Biochemist: The target is a DJ-1/PfpI family protein from Gammaproteobacteria, possibly a single domain of it: MKTILIIAPEGGMLLEATGIADIFTRANQLRPADAPEPHYQVTLATTQPHHVIHGASGFKLLAEHRLCDLAPHTPFDTIMVTGRGLTEEEGDQVAQWLSQAAPYARRVVSVCGGALLLTQAG

The starting binder is a nanobody: QVQLQESGGGLVQAGGSLRLSCAASGHTSSIYYMGWFRQAPGKEREFVGAISLRKGSPSYADSVKDRFTISRDNAKNTVYLEMNNLKPEDTAVYYCAAIEVIEENGVIEGYYAYWGQGTQVTVSS

Co-folded model of the target and the binder:
């Protein structure tokens, strides 16, 4: 089972986060009959000091985690960051966390405006 | 693309000091953070420390914060790791890393992580 962390910004487009979560949910539903457990566990983190993410649409999501509470060495397989709507300060906060967390993850993926930006490991 | 080149590793006696360097080349103007990770034989990679290239503020793992210092030279796109009071448990391959943030029209569009090939540090007892 692989853990997926989605980091979603305040004020952003909620579809980026929920759409990614739904893709992994669909992948679990399609897993082979001989698989012993779900392939993916998806979790949601906010950049804010509270657990509510306010979308640009006016809808709200409840995040399981606050980024400030996540230990950087937590072993996520994939860290996915939705990028639209982030302020410069919020983006720096995410970059700072990633500077500590990325080596513990297999991959870091950025999602922006319906496009998937690949991140590189050396 | 960003390339990272580490240097300065080697053999040192316990209690000694070393200075590692990491030079970034390529599209370096968007790098927000540079830092260091290490991997000892048979162990997982662990965070050592990082510094903001924009603010100059460093952060460190608890295990090294009183002994290691990170500094930057933005003109050379280089960060340094000053390692003091080295212990045998500091023996590892040290990797440089960078976090690039792609910004367009005041909006952050994505994040990239880059790693170097590593430099060996060996601390003899």
């Amino acid at each position: 089972m692989k853990t997926i962390l989605i980091i979603a910004p305040e004020g952003g487009m909620l579809l980026e986060a929920t759409g990614i979560a739904d893709i992994f949910t669909r992948a679990n539903q399609l897993r082979p009959a001989d698989a012993p457990e779900p392939h993916y566990q998806v979790t949601l983190a906010t950049t804010q000091p509270h657990h509510v993410i306010h979308g640009a649409s006016g809808f709200k999501l409840l995040a399981e985690h606050r980024l400030c509470d996540l230990a950087p060495h937590t072993p996520f397989d994939t860290i996915m960051v939705t990028g639209r709507g982030l302020t410069e300060e919020e983006g720096d906060q995410v970059a700072q966390w990633l500077s500590q967390a990325a080596p513990y993850a297999r991959r870091v993926v950025s999602v922006c405006g319906g496009a998937l930006l690949l991140t590189q490991a050396g | 693309q960003v390339q990272l080149q580490e240097s300065g590793g080697g053999l040192v006696q316990a209690g000694g000091s070393l200075r590692l360097s990491c030079a970034a080349s390529g599209h370096t103007s968007s790098i927000y953070y540079m830092g260091w990770f290490r991997q000892a034989p048979g162990k997982e990679r662990e965070f050592v420390g990082a510094i903001s290239l924009r603010k100059g503020s460093p952060s460190y793992a608890d295990s090294v914060k009183d002994r290691f210092t990170i500094s930057r030279d933005n003109a050379k796109n280089t960060v340094y790791l000053e390692m003091n009071n080295l212990k045998p448990e500091d023996t590892a391959v040290y990797y440089c890393a960078a976090i690039e943030v792609i910004e367009e029209n005041g909006v952050i569009e994505g994040y990239y992580a880059y790693w170097g090939q590593g430099t060996q540090v060996t601390v003899s007892s």

Where does it sit?

Structural biologist: Mainly along the target's helical stretch from Glu88 to Tyr104, and on neighbouring strands and a loop. The nanobody's CDR1 and CDR2 loops meet the acidic end of that stretch, CDR3 covers a hydrophobic patch, and the framework meets the far end. Numbering is sequential along each chain, not by an antibody scheme. All structures and effects are computed rather than measured, with each effect drawn from comparing predicted interfaces.

Biochemist: What does mutating the binder's tyrosine 33 to phenylalanine do?

Structural biologist: It is expected to hurt badly. Tyr33, in CDR1, hydrogen-bonds to the target's Asp92 and lies against Ala95, Gln96 and Ser99 on the same helix. Phenylalanine lacks only the hydroxyl, yet the model can no longer place the binder reliably, suggesting that this bond is an anchor.

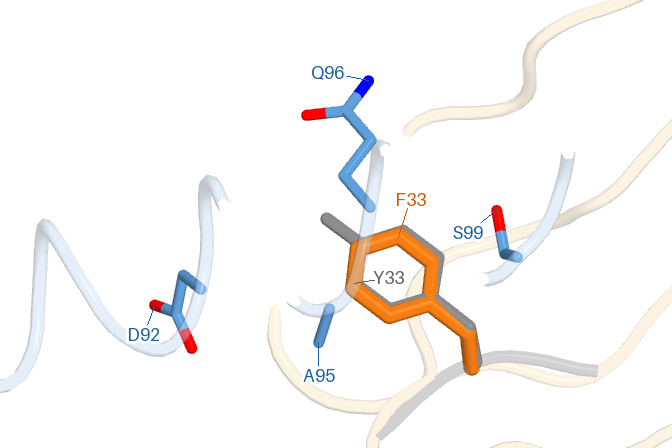
Tyrosine 33 to phenylalanine, with the old side chain gray, the new one orange, and target Asp92, Ala95, Gln96 and Ser99 blue. Throughout, dashed lines are the polar contacts of just the one model drawn; the description keeps to bonds found in a majority of the models.

Biochemist: And isoleucine 99 to valine, in CDR3?

Structural biologist: That variant ranks far lower than the start. The binder's Ile99 rests on target Ala95, Leu98 and Ser99. With valine the pose becomes uncertain, perhaps because the shorter side chain leaves a gap.

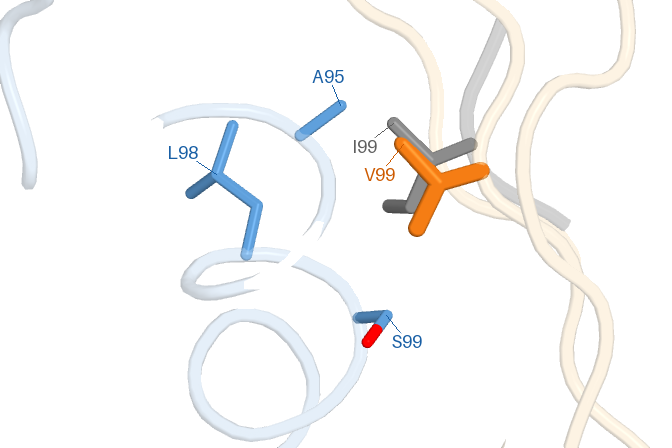
Isoleucine 99 to valine, beside target Ala95, Leu98 and Ser99.

Biochemist: What about tyrosine 32 to arginine together with alanine 113 to proline?

Structural biologist: The pair ranks higher and becomes the best design so far. In CDR1, position 32 trades contact with target Asp92 and Ala95 for a salt bridge to Glu88. In CDR3, Ala113 only grazes target Thr119 and Ala121, whereas proline sits against Val108. The binder's Tyr111 also gains a hydrogen bond to the backbone of target Gly91. Charge pairing or a stiffer loop could contribute, but neither mutation is isolated.

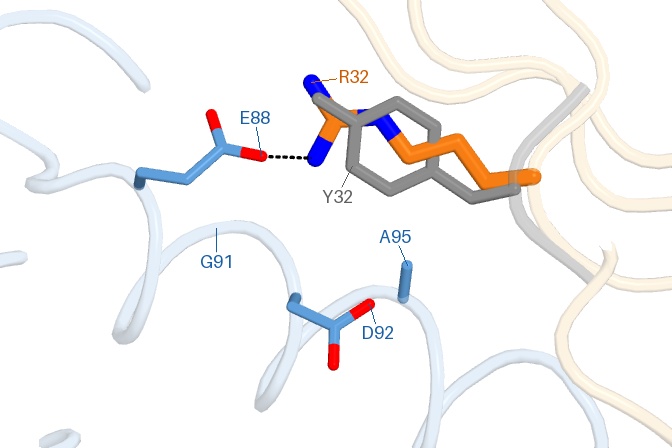
Tyrosine 32 to arginine, with target Glu88, Gly91, Asp92 and Ala95.

Biochemist: On that background, how does tyrosine 33 to phenylalanine fare?

Structural biologist: The predicted effect is again strongly negative. Without the hydroxyl that bonds to target Asp92, no dependable pose emerges, so the added mutations apparently cannot compensate.

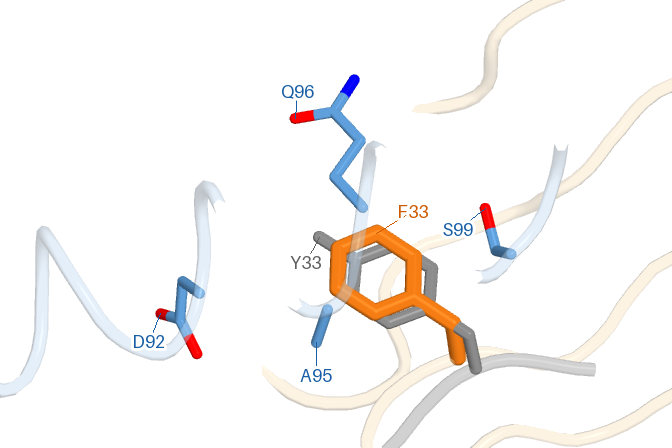
Tyrosine 33 to phenylalanine, facing target Asp92, Ala95, Gln96 and Ser99.

Biochemist: And alanine 50 to threonine, in CDR2?

Structural biologist: It is expected to help, and is carried forward. Alanine scarcely reaches the target's Ser99, while threonine both presses against it and hydrogen-bonds to it. A slightly larger side chain with a hydroxyl seems to suit this small polar partner.

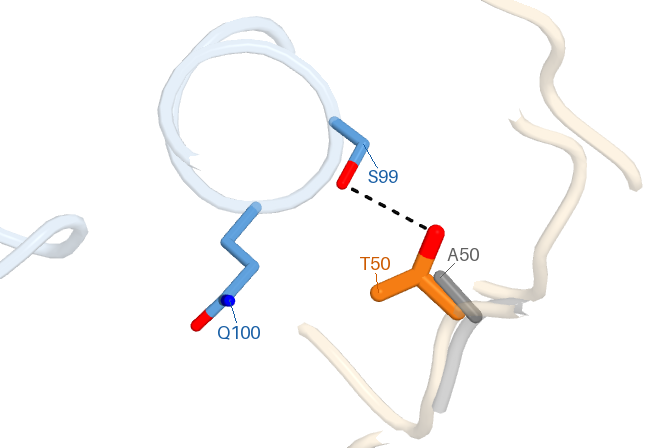
Alanine 50 to threonine, near target Ser99 and Gln100.

Biochemist: What happens with tyrosine 111 to phenylalanine, in CDR3?

Structural biologist: This variant is more likely to bind, by the model, and is now the best design so far. The ring stays on target Val81, Leu86, Val94, Ala95 and Leu98, and the backbone still bonds to target Ser110. The hydrogen bond to target Gly91 gives way to simple packing. Such a greasy patch probably prefers a nonpolar ring, even though binder Ile108 and Pro113 lose contact with target Gly91 and Ala102, respectively.

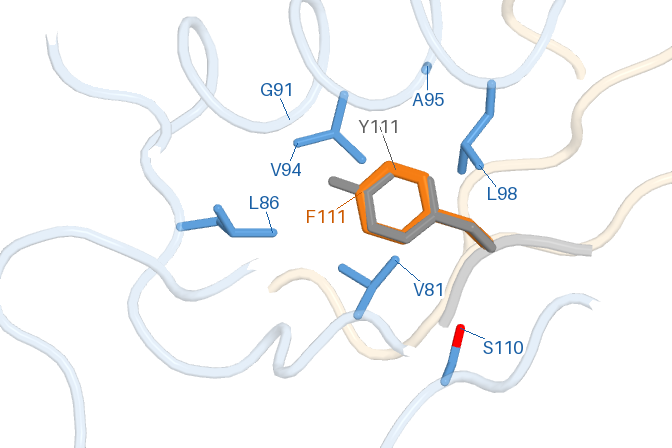
Tyrosine 111 to phenylalanine, among target Val81, Leu86, Gly91, Val94, Ala95 and Leu98.

Biochemist: How about isoleucine 99 to tyrosine?

Structural biologist: It ranks far lower. Isoleucine fits against target Ala95, Leu98 and Ser99, but with tyrosine the model finds no convincing arrangement. The ring may be too bulky for that space.

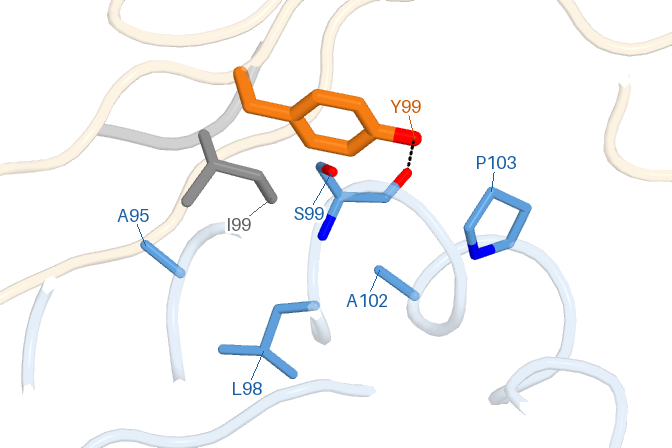
Isoleucine 99 to tyrosine, with target Ala95, Leu98, Ser99, Ala102 and Pro103.

Biochemist: And tyrosine 33 to leucine with serine 59 to leucine?

Structural biologist: Together they are expected to hurt greatly. Leu33 keeps contact with target Ala95 and Gln96 but loses Asp92 and Ser99. In CDR2, Leu59 leans on target Gln96 and Gln100, which serine only brushes. Binder Arg32 gains a salt bridge to target Asp92, Thr50 switches its hydrogen bond from target Ser99 to Gln96, and framework Phe47 loses its packing against target Tyr104. The gains apparently cannot offset the losses.

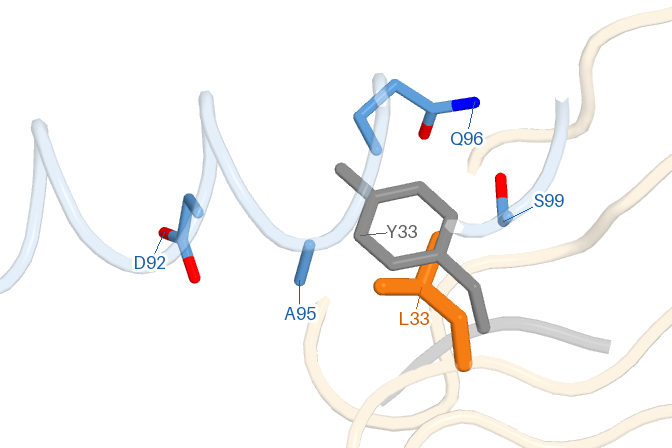
Tyrosine 33 to leucine, beside target Asp92, Ala95, Gln96 and Ser99.

Biochemist: What if tyrosine 33 to leucine comes with glutamate 103 to isoleucine?

Structural biologist: That also ranks far lower. The CDR3 mutation removes a negative charge near target Glu88, sensible in principle, though isoleucine hardly reaches that residue. Leu33 again lacks the bond to target Asp92, and binder Phe47 and Thr50 lose their hydrogen bonds, despite new contacts elsewhere. The shared loss of Tyr33 is the likeliest cause, although neither pair isolates it.

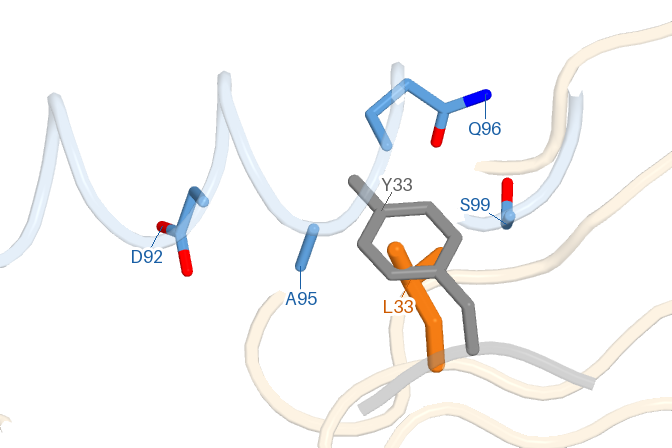
Tyrosine 33 to leucine, with target Asp92, Ala95, Gln96 and Ser99.

Biochemist: And glutamate 109 to aspartate, in CDR3?

Structural biologist: The predicted effect is neutral, so glutamate stays. Either acid forms a salt bridge with the target's Arg84, suggesting that this contact tolerates a shorter side chain.

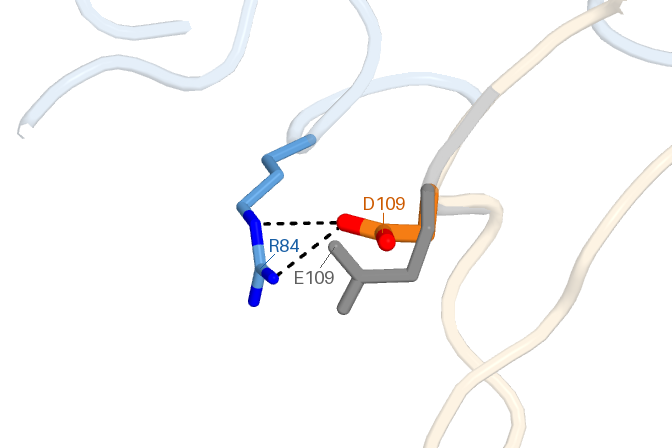
Glutamate 109 to aspartate, next to target Arg84.

Biochemist: What about arginine 32 to asparagine plus phenylalanine 111 to tryptophan?

Structural biologist: By the model, that variant is much less likely to bind, and its placement is unreliable. Asparagine cannot make arginine's salt bridge to target Glu88, and tryptophan may overfill the patch that phenylalanine occupies. Either or both could be responsible.

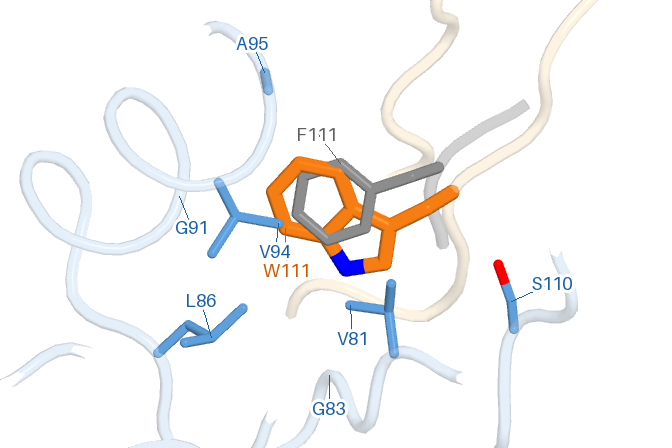
Phenylalanine 111 to tryptophan, among target Val81, Gly83, Leu86, Gly91, Val94 and Ala95.

Biochemist: And tyrosine 33 to aspartate with serine 59 to glycine?

Structural biologist: The predicted effect is large and negative. Asp33 touches target Ala95 and Ser99 but loses Gln96 and the bond to Asp92, whose charge may repel it. Gly59 gives up serine's faint contacts, and binder Thr50 no longer nestles against target Ser99. New salt bridges from binder Arg32 and Arg54 to Asp92 do not rescue the variant.

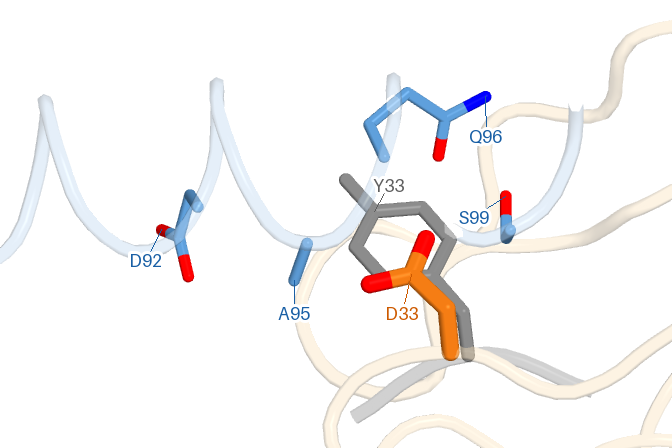
Tyrosine 33 to aspartate, near target Asp92, Ala95, Gln96 and Ser99.

Biochemist: How does tyrosine 33 to glycine do alone?

Structural biologist: It ranks far below the best design so far. Glycine removes both the ring lying on the target helix and the hydroxyl reaching its Asp92, which probably explains why the model cannot settle on a pose.

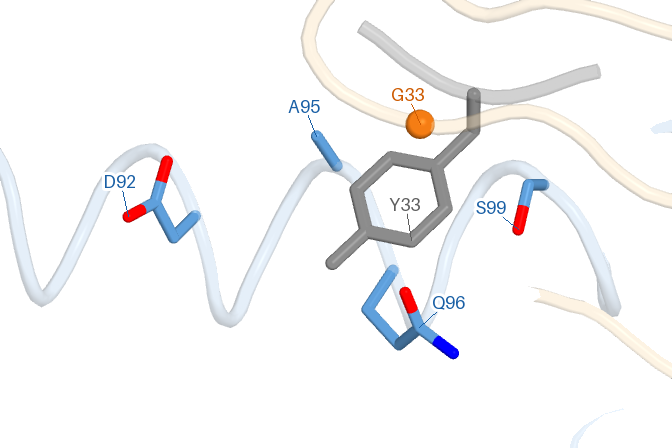
Tyrosine 33 to glycine, opposite target Asp92, Ala95, Gln96 and Ser99.

Biochemist: What about phenylalanine 111 to isoleucine with proline 113 to isoleucine?

Structural biologist: They are expected to hurt substantially. Ile111 keeps the backbone bond to target Ser110, but of the hydrophobic patch it reaches only Val94. Ile113 retains target Val108 and adds Ala102, while binder Ile108 gains a backbone hydrogen bond with target Leu86. Losing the ring's broad coverage plausibly dominates, though losing proline's rigidity may also matter.

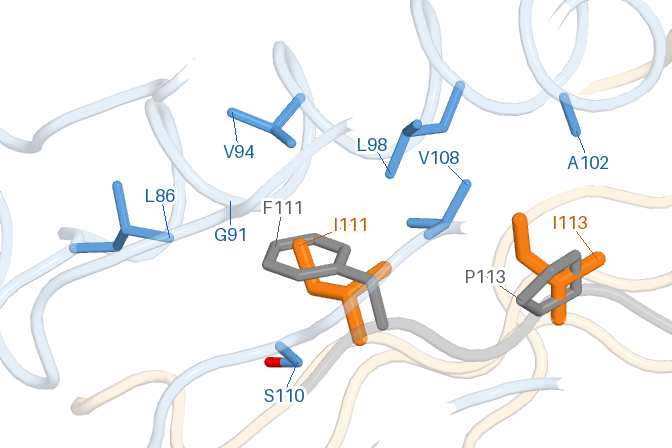
Phenylalanine 111 and proline 113 each to isoleucine, with target Leu86, Val94, Leu98, Ala102, Val108 and Ser110.

Biochemist: And isoleucine 99 to threonine?

Structural biologist: The model makes binding much less likely and offers no trustworthy pose. Threonine is branched like isoleucine but smaller and polar, presumably a poor match for target Ala95 and Leu98. Alongside valine and tyrosine, it points to a narrow requirement for size and shape.

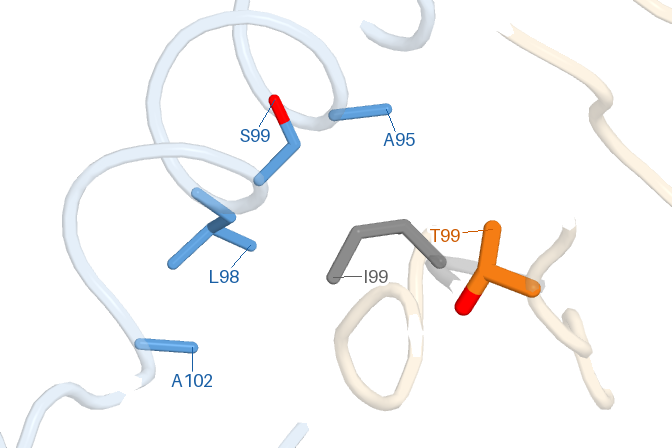
Isoleucine 99 to threonine, beside target Ala95, Leu98, Ser99 and Ala102.

Biochemist: What does valine 107 to isoleucine do, in CDR3?

Structural biologist: It ranks about the same and is not kept. Isoleucine lies against the target's Arg84, which valine only skims, but contact with such a flexible, charged side chain may be worth little.

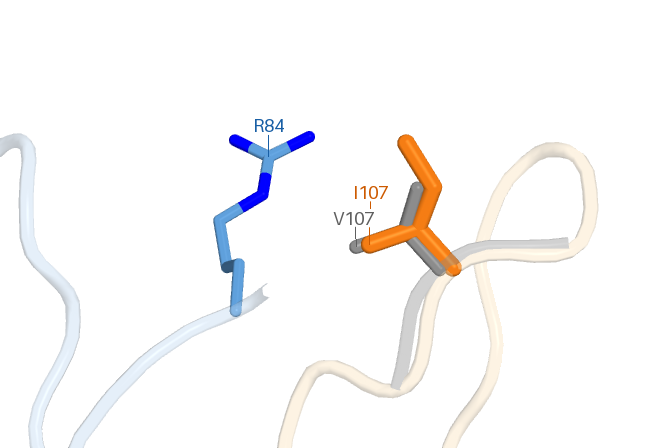
Valine 107 to isoleucine, next to target Arg84.

Biochemist: And lysine 55 to histidine, in CDR2?

Structural biologist: Little change is expected, so lysine stays. Its salt bridge to target Asp92 becomes a glancing contact with histidine. The contacts alone do not explain why that costs so little.

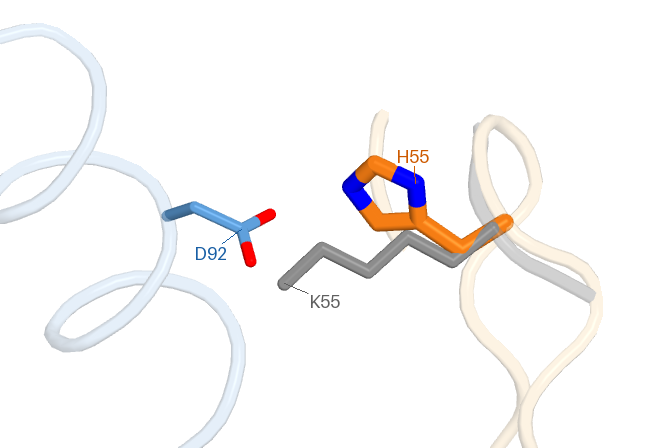
Lysine 55 to histidine, near target Asp92.

Biochemist: Which design is best overall?

Structural biologist: The one combining tyrosine 32 to arginine, alanine 50 to threonine, tyrosine 111 to phenylalanine and alanine 113 to proline. It ranks far higher than the start, and its interface is predicted with confidence.

Its sequence is: QVQLQESGGGLVQAGGSLRLSCAASGHTSSIRYMGWFRQAPGKEREFVGTISLRKGSPSYADSVKDRFTISRDNAKNTVYLEMNNLKPEDTAVYYCAAIEVIEENGVIEGFYPYWGQGTQVTVSS

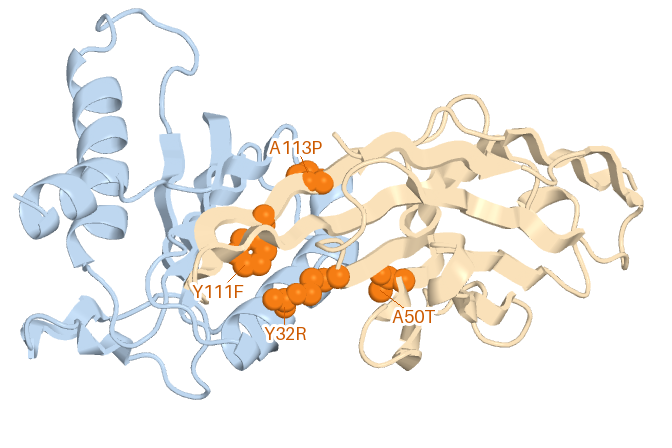
The whole final complex, with the target pale blue, the binder pale orange, and side chains that differ from the start as orange spheres.

Biochemist: So what does this target want from a binder?

Structural biologist: The predictions favor a core built on binder positions 33, 99 and 111. That means tyrosine at 33, with its ring on the target helix and its hydroxyl on Asp92; isoleucine at 99, fitted against target Ala95 and Leu98; and phenylalanine at 111, spanning the patch around target Val81, Leu86 and Val94.

Around that core, they favor threonine at 50 to bond with target Ser99. Arginine at 32, facing target Glu88, and proline at 113, against target Val108, are supported only as a pair. Binder positions 55, 107 and 109 tolerate the mutations tried without improving.

The predictions argue against replacing Tyr33, even with phenylalanine, and against shrinking or enlarging Ile99. Less certainly, since each comes with another mutation, they disfavor isoleucine or tryptophan at 111. Even a conservative mutation needs judging by its surroundings: removing a tyrosine hydroxyl is expected to help on this target's hydrophobic patch and to hurt badly beside its Asp92.